# Reading a Helical Docking Site on a HEAT Repeat Protein

## The target site

The most distinctive residue of this site is an arginine on a target helix. It sits beside a lysine, close to greasy side chains, and so offers a binder both a charge to answer and a nonpolar surface to cover. The target is a HEAT repeat domain-containing protein from Planctomycetota. HEAT repeats are pairs of helices that stack into a larger scaffold.

Target sequence: MKRHPVNEHLLQSLRWALPLLILVTICGQGCQTSSLIVSDGGGTWPGLLNPDAAIRTQTIHLIQQTGNREYVPLLFPVLTDEDRWVRYNARAVILILSGSHAETAPPFEYLGSRKERIESQLQHVDWWQSLFPGSTS

The binder was an 80-residue minibinder.

Starting design: MSVEEVYEEVSEEVDESARELLRELYERYKSAVESGDLAGFFSPESLDSFYESLDKVGNKGADDAAQKLLNAMFLYRLSQ

Computed backbone of the complex, before any changes:
């Protein structure tokens, strides 16, 4: 018995949600991006501005995999991304790359009002600058 | 890319109402850099007011242009 056309529409609609949710939720196992290569752009990481939230999220995880703290400044603008999961992942990677300093990070209002999210973003910038003043001032 | 270079690029990508809004933001940014008051420019009140004005323009192209410009401004701040 053939599957009806609704499965194909549902699969297309879920195509973006399911892989992204799986990638986000199991990121602690070293997220798998083996089938998609996002360019590092010589360290500018242009995938952070891609119109597709899946690509923005993948770019964030690739930055995490480098372990390179010098890329963290590129993540602070992402803390006010239009997509709440992109905001969540950007903050998570900022904390991961801060190492033991993560305990002192300010709270993050990724679901708050726009003003609350901006305030949280600015608090994170101030926090990071207090940790590494030689590289930013 | 410098903040000025980004501003010039995104200003050509948007309509007149968005362009005027981006120009006003950029002029406030330049004034803050010259006076050493980036903390005032990067306040929640200042940025939220900008986003409220951006919502009145109400199109994706303006939103994308504003995001690119603000990203460049954040990177500049973090380099100071």
């Amino acid at each position: 018995m053939k599957r009806h056309p609704v499965n194909e529409h549902l699969l297309q609609s879920l195509r973006w949600a399911l892989p992204l949710l799986i990638l986000v939720t199991i990121c602690g196992q070293g997220c798998q991006t083996s089938s998609l290569i996002v360019s590092d752009g010589g360290g500018t990481w242009p995938g952070l501005l891609n119109p597709d939230a899946a690509i923005r999220t993948q770019t964030i995880h690739l930055i995490q995999q480098t372990g390179n703290r010098e890329y963290v400044p590129l993540l602070f603008p992402v803390l006010t991304d239009e997509d709440r999961w992109v905001r969540y992942n950007a903050r998570a990677v900022i904390l991961i790359l801060s190492g033991s300093h993560a305990e002192t990070a300010p709270p993050f209002e990724y679901l708050g009002s726009r003003k609350e999210r901006i305030e949280s973003q600015l608090q994170h910038v101030d926090w990071w600058q207090s940790l590494f003043p030689g590289s930013t001032s | 890319m410098s903040v000025e270079e980004v501003y010039e690029e995104v200003s050509e990508e948007v309509d007149e109402s968005a362009r005027e809004l981006l120009r006003e933001l950029y002029e406030r940014y330049k004034s803050a850099v010259e006076s050493g008051d980036l903390a005032g420019f990067f306040s929640p009140e200042s940025l939220d007011s900008f986003y409220e004005s951006l919502d009145k323009v109400g199109n994706k192209g303006a939103d994308d242009a504003a995001q690119k410009l603000l990203n460049a401004m954040f990177l500049y701040r973090l380099s100071q």

The arginine is target R114, and its neighbor is K115. In the starting design, D55 on binder helix 3 formed a salt bridge with R114, while D48 packed on K115. Binder helix 4 lay over a nonpolar patch that included target P73, F76, P77 and V125. Every structure here is computed, and so is every effect on binding: nothing was tested at the bench.

## The far end of helix 4

The first mutant carried L78Q, near the end of binder helix 4. It was predicted to bind far more weakly, and the parent stayed in place. The parent's L78 had packed on target P73, F76, V125 and Q129. The model gave no dependable placement for the mutant, so its new contacts cannot be read. A likely reason is that glutamine put a polar group where the surroundings were mostly nonpolar.

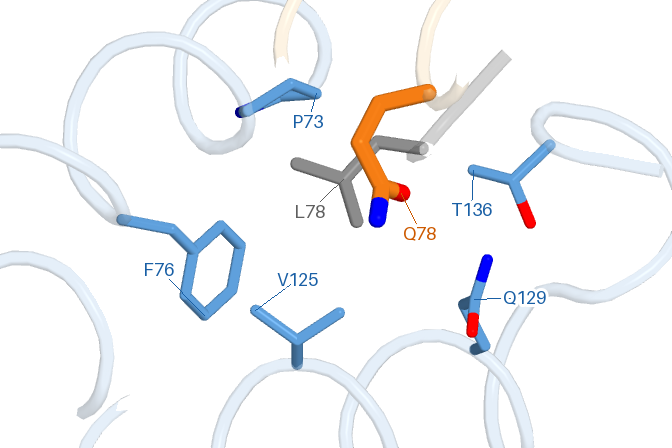
Close-up of L78Q, laid onto the earlier design's pose, with the old side chain gray, the new one orange and target residues P73, F76, V125, Q129 and T136 blue. Here and below, any dashes link polar atoms that lie close in one sampled model; the text counts only contacts that most of the models share.

At the same position, L78F was also a far poorer predicted binder, and the parent was kept. Phenylalanine is nonpolar, so lost greasiness cannot be the explanation. Again the mutant had no reliable pose, and the contacts leave the result unexplained.

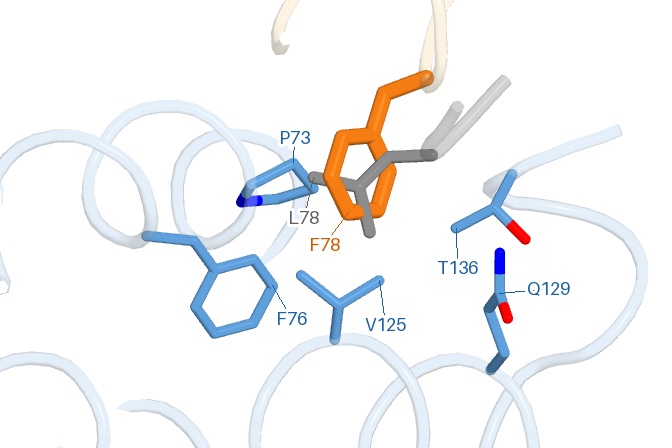
Close-up of L78F, with target residues P73, F76, V125, Q129 and T136.

The next mutant combined Q67R/L78M, both on binder helix 4. It was predicted to bind more tightly and became the new parent. Q67 had only grazed target P77, whereas R67 packed on target R56 and formed a salt bridge with E82, despite the nearby positive charge of R56. M78 kept the packing on P73 and F76, gave up V125 and Q129, and made a backbone hydrogen bond to T136. The new charge pair with E82 may have helped, but the two substitutions were not separated.

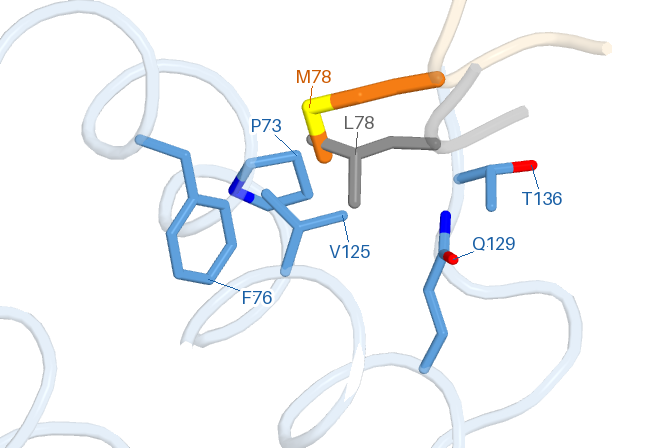
Close-up of L78M, with target residues P73, F76, V125, Q129 and T136.

## The middle of helix 4

N71Y, one helical turn along from R67, was predicted to strengthen binding, and it was carried forward. N71 had packed on target L49 and P77. Y71 held both, added L48, and its side chain hydrogen-bonded to the backbone of L74. Nearby, binder R67 gained a hydrogen bond to the backbone of N50. The tyrosine's larger, partly nonpolar side chain probably covered this greasy patch better than the small polar asparagine.

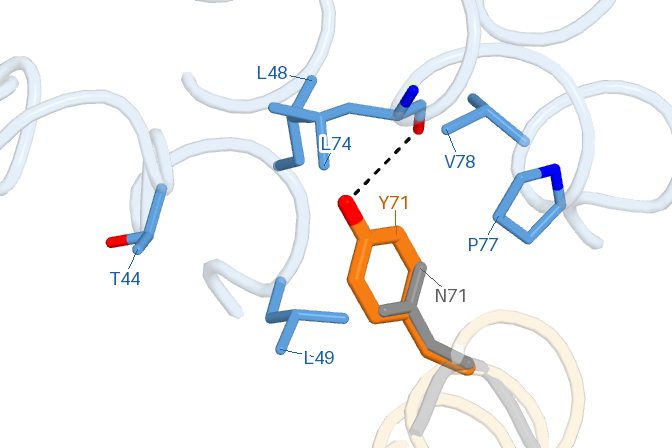
Close-up of N71Y, with target residues T44, L48, L49, L74, P77 and V78.

F42M/R67T paired a loop residue with one on helix 4. This mutant was predicted to bind far more weakly, so the parent was retained. R67 had bridged to target E82, packed on R56 and hydrogen-bonded to the backbones of L49 and N50; T67 held no steady contact at all. At position 42, a marginal touch on L122 remained. The salt bridge between binder D48 and target R114 also disappeared. Losing the positive charge opposite E82 plausibly hurt, though the pair does not isolate it.

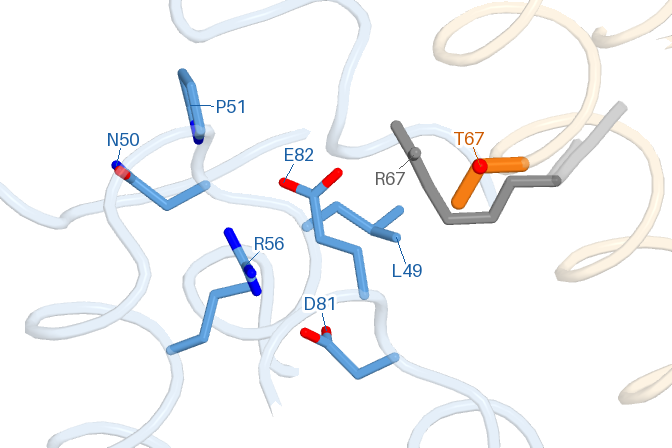
Close-up of R67T, with target residues L49, N50, P51, R56, D81 and E82.

With S43T/Y71M, the mutant was a better predicted binder and became the parent. M71 preserved the packing on target L48, L49 and P77 but lost the hydrogen bond to the backbone of L74. T43, in the loop before helix 3, made only light contact with I118 and L122, while its neighbors F42 and P44 now packed on L122. Methionine's flexible nonpolar chain may suit the patch, but the gain cannot be assigned to either substitution.

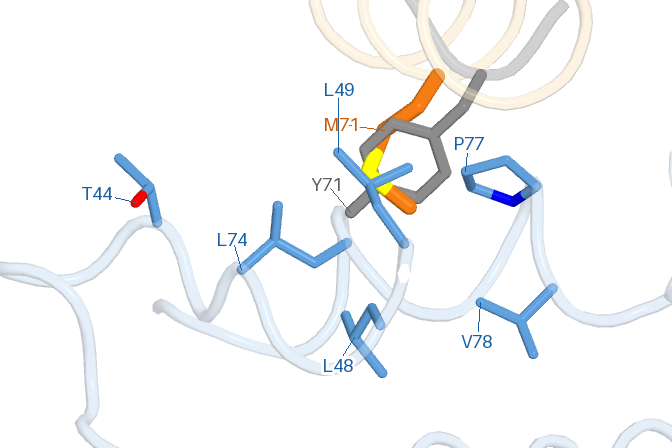
Close-up of Y71M, with target residues T44, L48, L49, L74, P77 and V78.

F42L, back in the loop, left predicted binding about the same, and the parent stayed. F42 had packed on target L122, which L42 merely grazed. Elsewhere, binder L47 picked up packing on L122 and Y51 hydrogen-bonded to T80, while P44 lost K115. These shifts may have offset the smaller side chain's weaker contact.

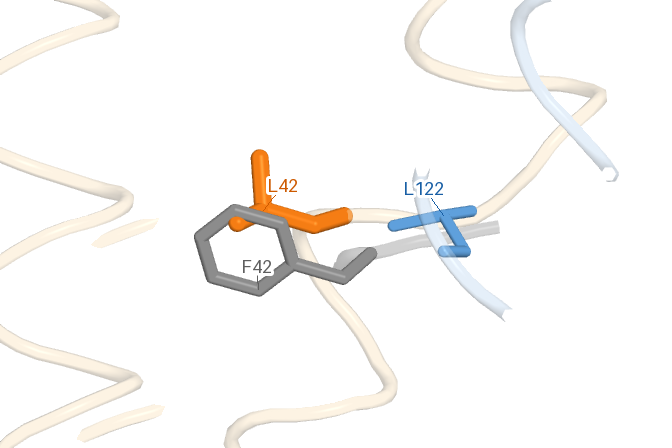
Close-up of F42L, with target residue L122.

M71L was predicted to bind about as tightly as its parent, which was kept. L71 still packed on target L49 and P77 but no longer on L48. Leucine is nonpolar and similar in size to methionine, which probably explains why the exchange cost so little.

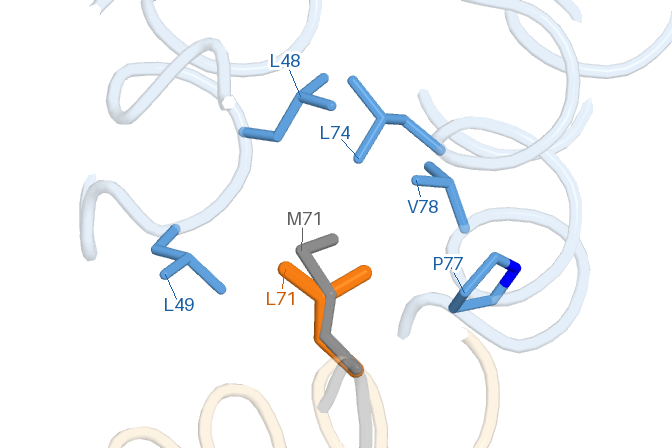
Close-up of M71L, with target residues L48, L49, L74, P77 and V78.

M71I, by contrast, was predicted to weaken binding, and the parent remained. I71 packed on target L49 and P77 and lost L48, exactly as leucine had. The listed contacts therefore do not distinguish the two. Isoleucine's branching close to the backbone may have made it a poorer fit, but that is only a suggestion.

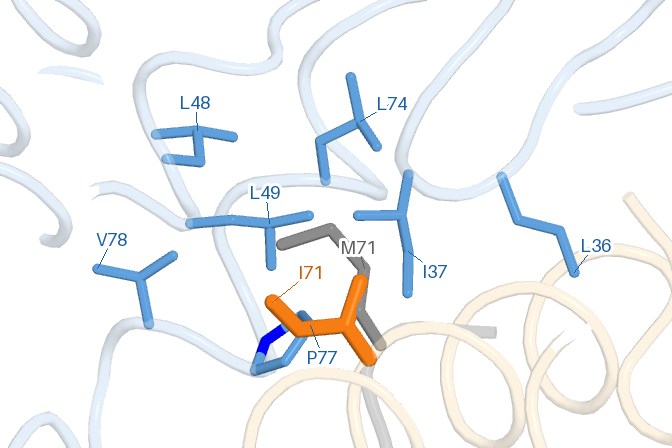
Close-up of M71I, with target residues L36, I37, L48, L49, L74, P77 and V78.

M78F returned phenylalanine to position 78, now in a different parent. Predicted binding was essentially unchanged, and M78 was kept. F78 packed on target P73, F76, V125 and Q129, losing W128 and a backbone hydrogen bond to Q129. Both side chains are nonpolar, which fits the even result. The same residue had fared far worse in the starting design, a reminder that a substitution is judged together with its background.

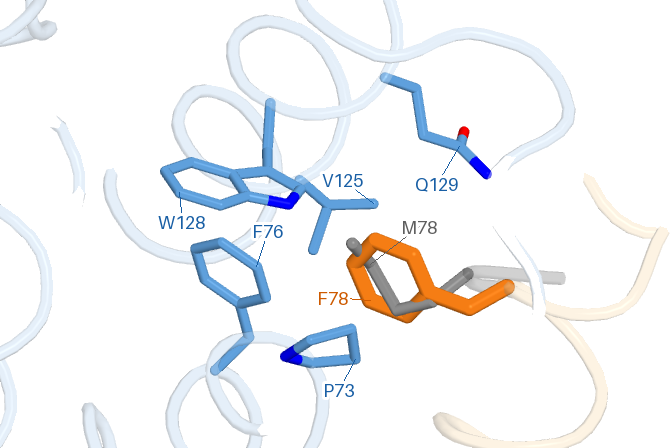
Close-up of M78F, with target residues P73, F76, V125, W128 and Q129.

## The loop and helix 3

T43L was a far poorer predicted binder, and the parent was kept. Like threonine, L43 touched target I118 and L122 only lightly. The losses came elsewhere: binder F74 no longer packed on L122, L75 left P73, and R77 lost its backbone hydrogen bond to Q129. The bulkier leucine may have disturbed its surroundings, since it gained no firm contact of its own.

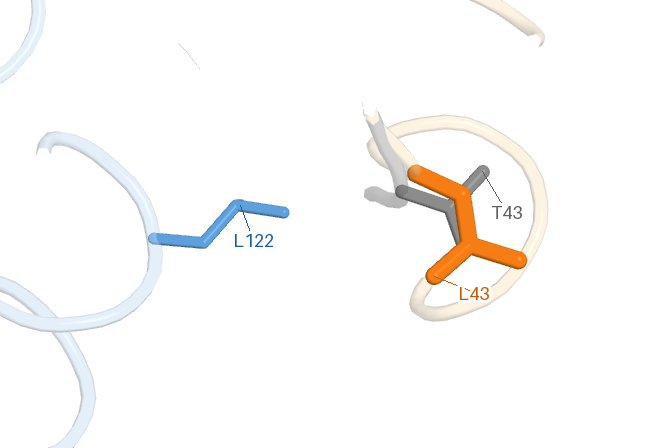
Close-up of T43L, with target residue L122.

Y51N/D55R changed two helix 3 residues facing target R114. The mutant was predicted to bind more weakly, leaving the parent in place. Y51 had packed on R114 and I118; N51 kept only R114. D55 had formed a salt bridge with R114, whereas R55 placed a second positive charge near it. Binder E52 formed a new salt bridge with R114, but R67 lost its own with E82. Repulsion at R114 is a reasonable suspect, though the substitutions were tested only together.

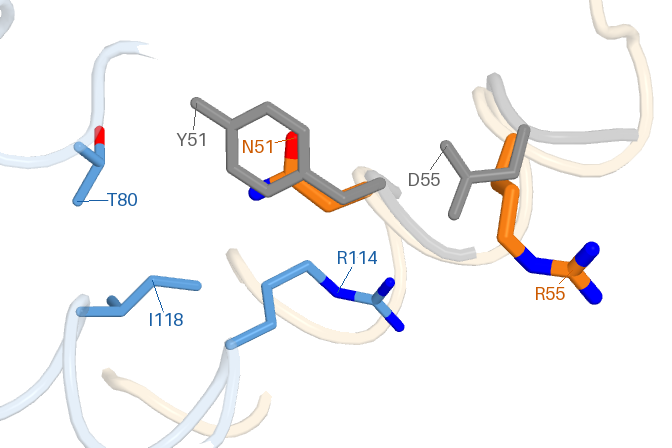
Close-up of Y51N and D55R, with target residues T80, R114 and I118.

F42G/E52Y was predicted to bind far more weakly, and the parent stayed. G42 barely reached target L122, where F42 had packed. Y52, like E52 before it, had only slight contact with R114. Binder R77 also lost its salt bridge with D126. Glycine's missing side chain may have contributed, but the pair cannot prove it.

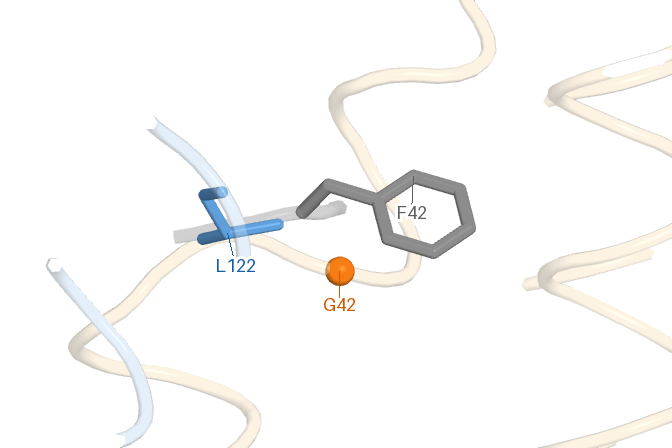
Close-up of F42G, with target residue L122.

## From the end of helix 4 back to helix 3

S79P was predicted to weaken binding greatly, so the parent was retained. S79 had brushed target T136, while P79 packed on Q129. That local gain does not explain the result. Proline tends to disrupt helices, and this may have disturbed the end of helix 4; binder L75 lost P73 and M78 lost W128.

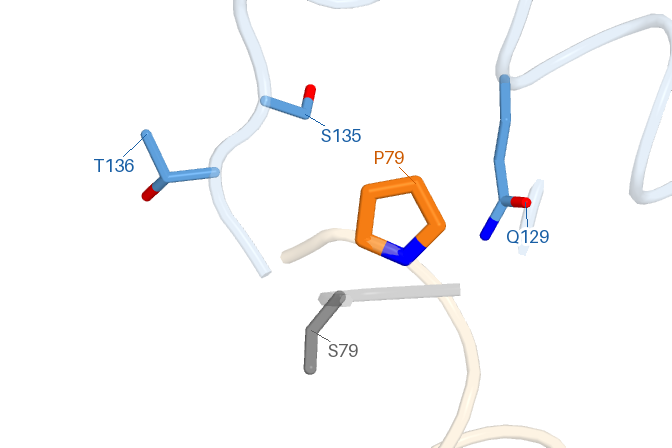
Close-up of S79P, with target residues Q129, S135 and T136.

P44V, on helix 3, was predicted to bind more tightly and became the parent. V44 held target K115 and E119 and exchanged L122 for I118. Binder Y51 also gained a hydrogen bond to T80, although several helix 4 contacts were lost. Valine's nonpolar side chain probably sat well against I118.

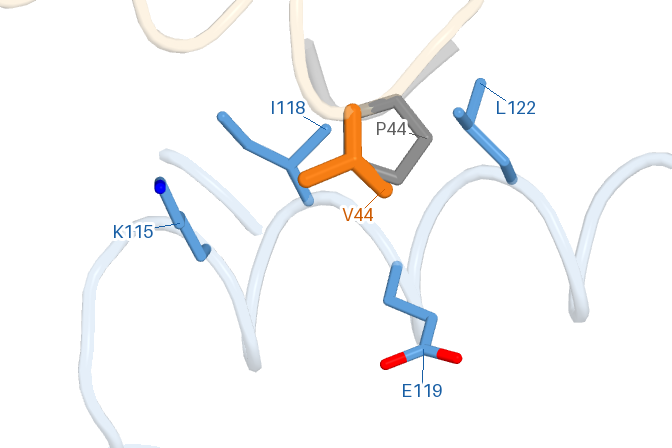
Close-up of P44V, with target residues K115, I118, E119 and L122.

E12G/L75N gave about the same predicted binding, and the parent was kept. Neither residue at position 12 had a steady target contact. L75 had packed on target L74, which N75 only grazed. The small change in contact suggests that position 75 contributed little here.

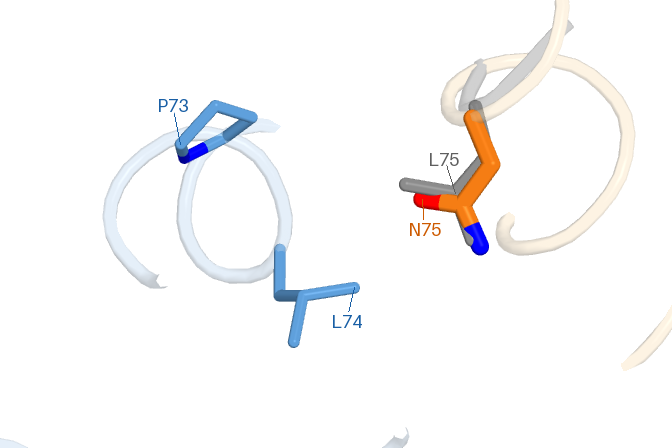
Close-up of L75N, with target residues P73 and L74.

A39K/D48E was likewise predicted to bind about as well as the parent, which stayed. Position 39 had no steady target contact before or after. D48 had bridged to target R114 and packed on K115; E48 packed on both without the salt bridge. Keeping a negative charge near these two positive residues may explain the tolerance.

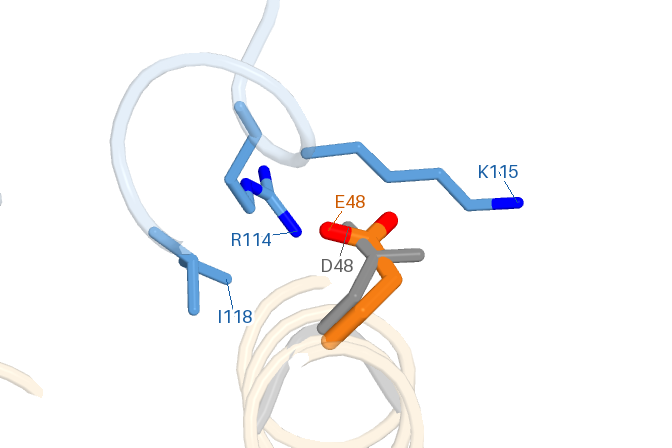
Close-up of D48E, with target residues R114, K115 and I118.

The overall best was therefore the P44V mutant, which carries S43T, P44V, Q67R, N71M and L78M relative to the start. It is predicted to bind far more tightly than the starting design.

Final design: MSVEEVYEEVSEEVDESARELLRELYERYKSAVESGDLAGFFTVESLDSFYESLDKVGNKGADDAARKLLMAMFLYRMSQ

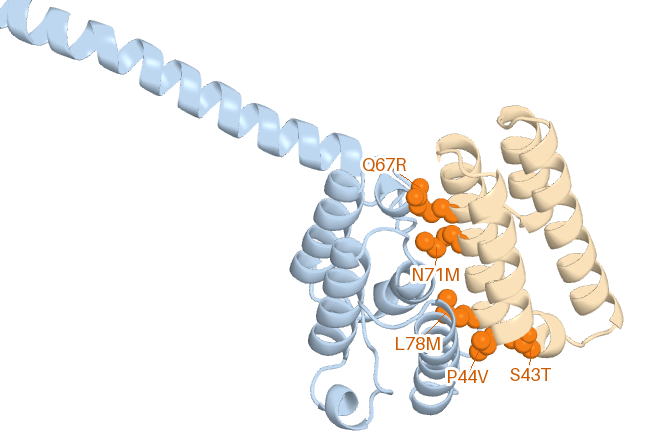
The whole final complex, with the target pale blue, the binder pale orange and the side chains that differ from the start shown as orange spheres.

## What this target wants from a binder

The predictions favor a nonpolar helix 4 against the target's greasy patch. Position 71 does best with methionine or leucine over target L48, L49 and P77; isoleucine is less favored. Position 78 wants a nonpolar side chain near P73 and F76. Methionine is the safer choice, since phenylalanine's result depended on the background, and glutamine is best avoided.

Charge matters at the edges. Arginine at 67 can answer target D81 and E82, and acids at 48 and 55 can face R114. The evidence for 67 and 55 comes from paired substitutions, so it remains suggestive; at 48, aspartate and glutamate both appear acceptable.

On the helix 3 side, valine at 44 is favored over proline. Position 42 accepts phenylalanine or leucine near L122, while glycine is a doubtful choice. Threonine serves at 43, where leucine is predicted to be costly. Position 75 seems forgiving, but proline at 79 should be avoided.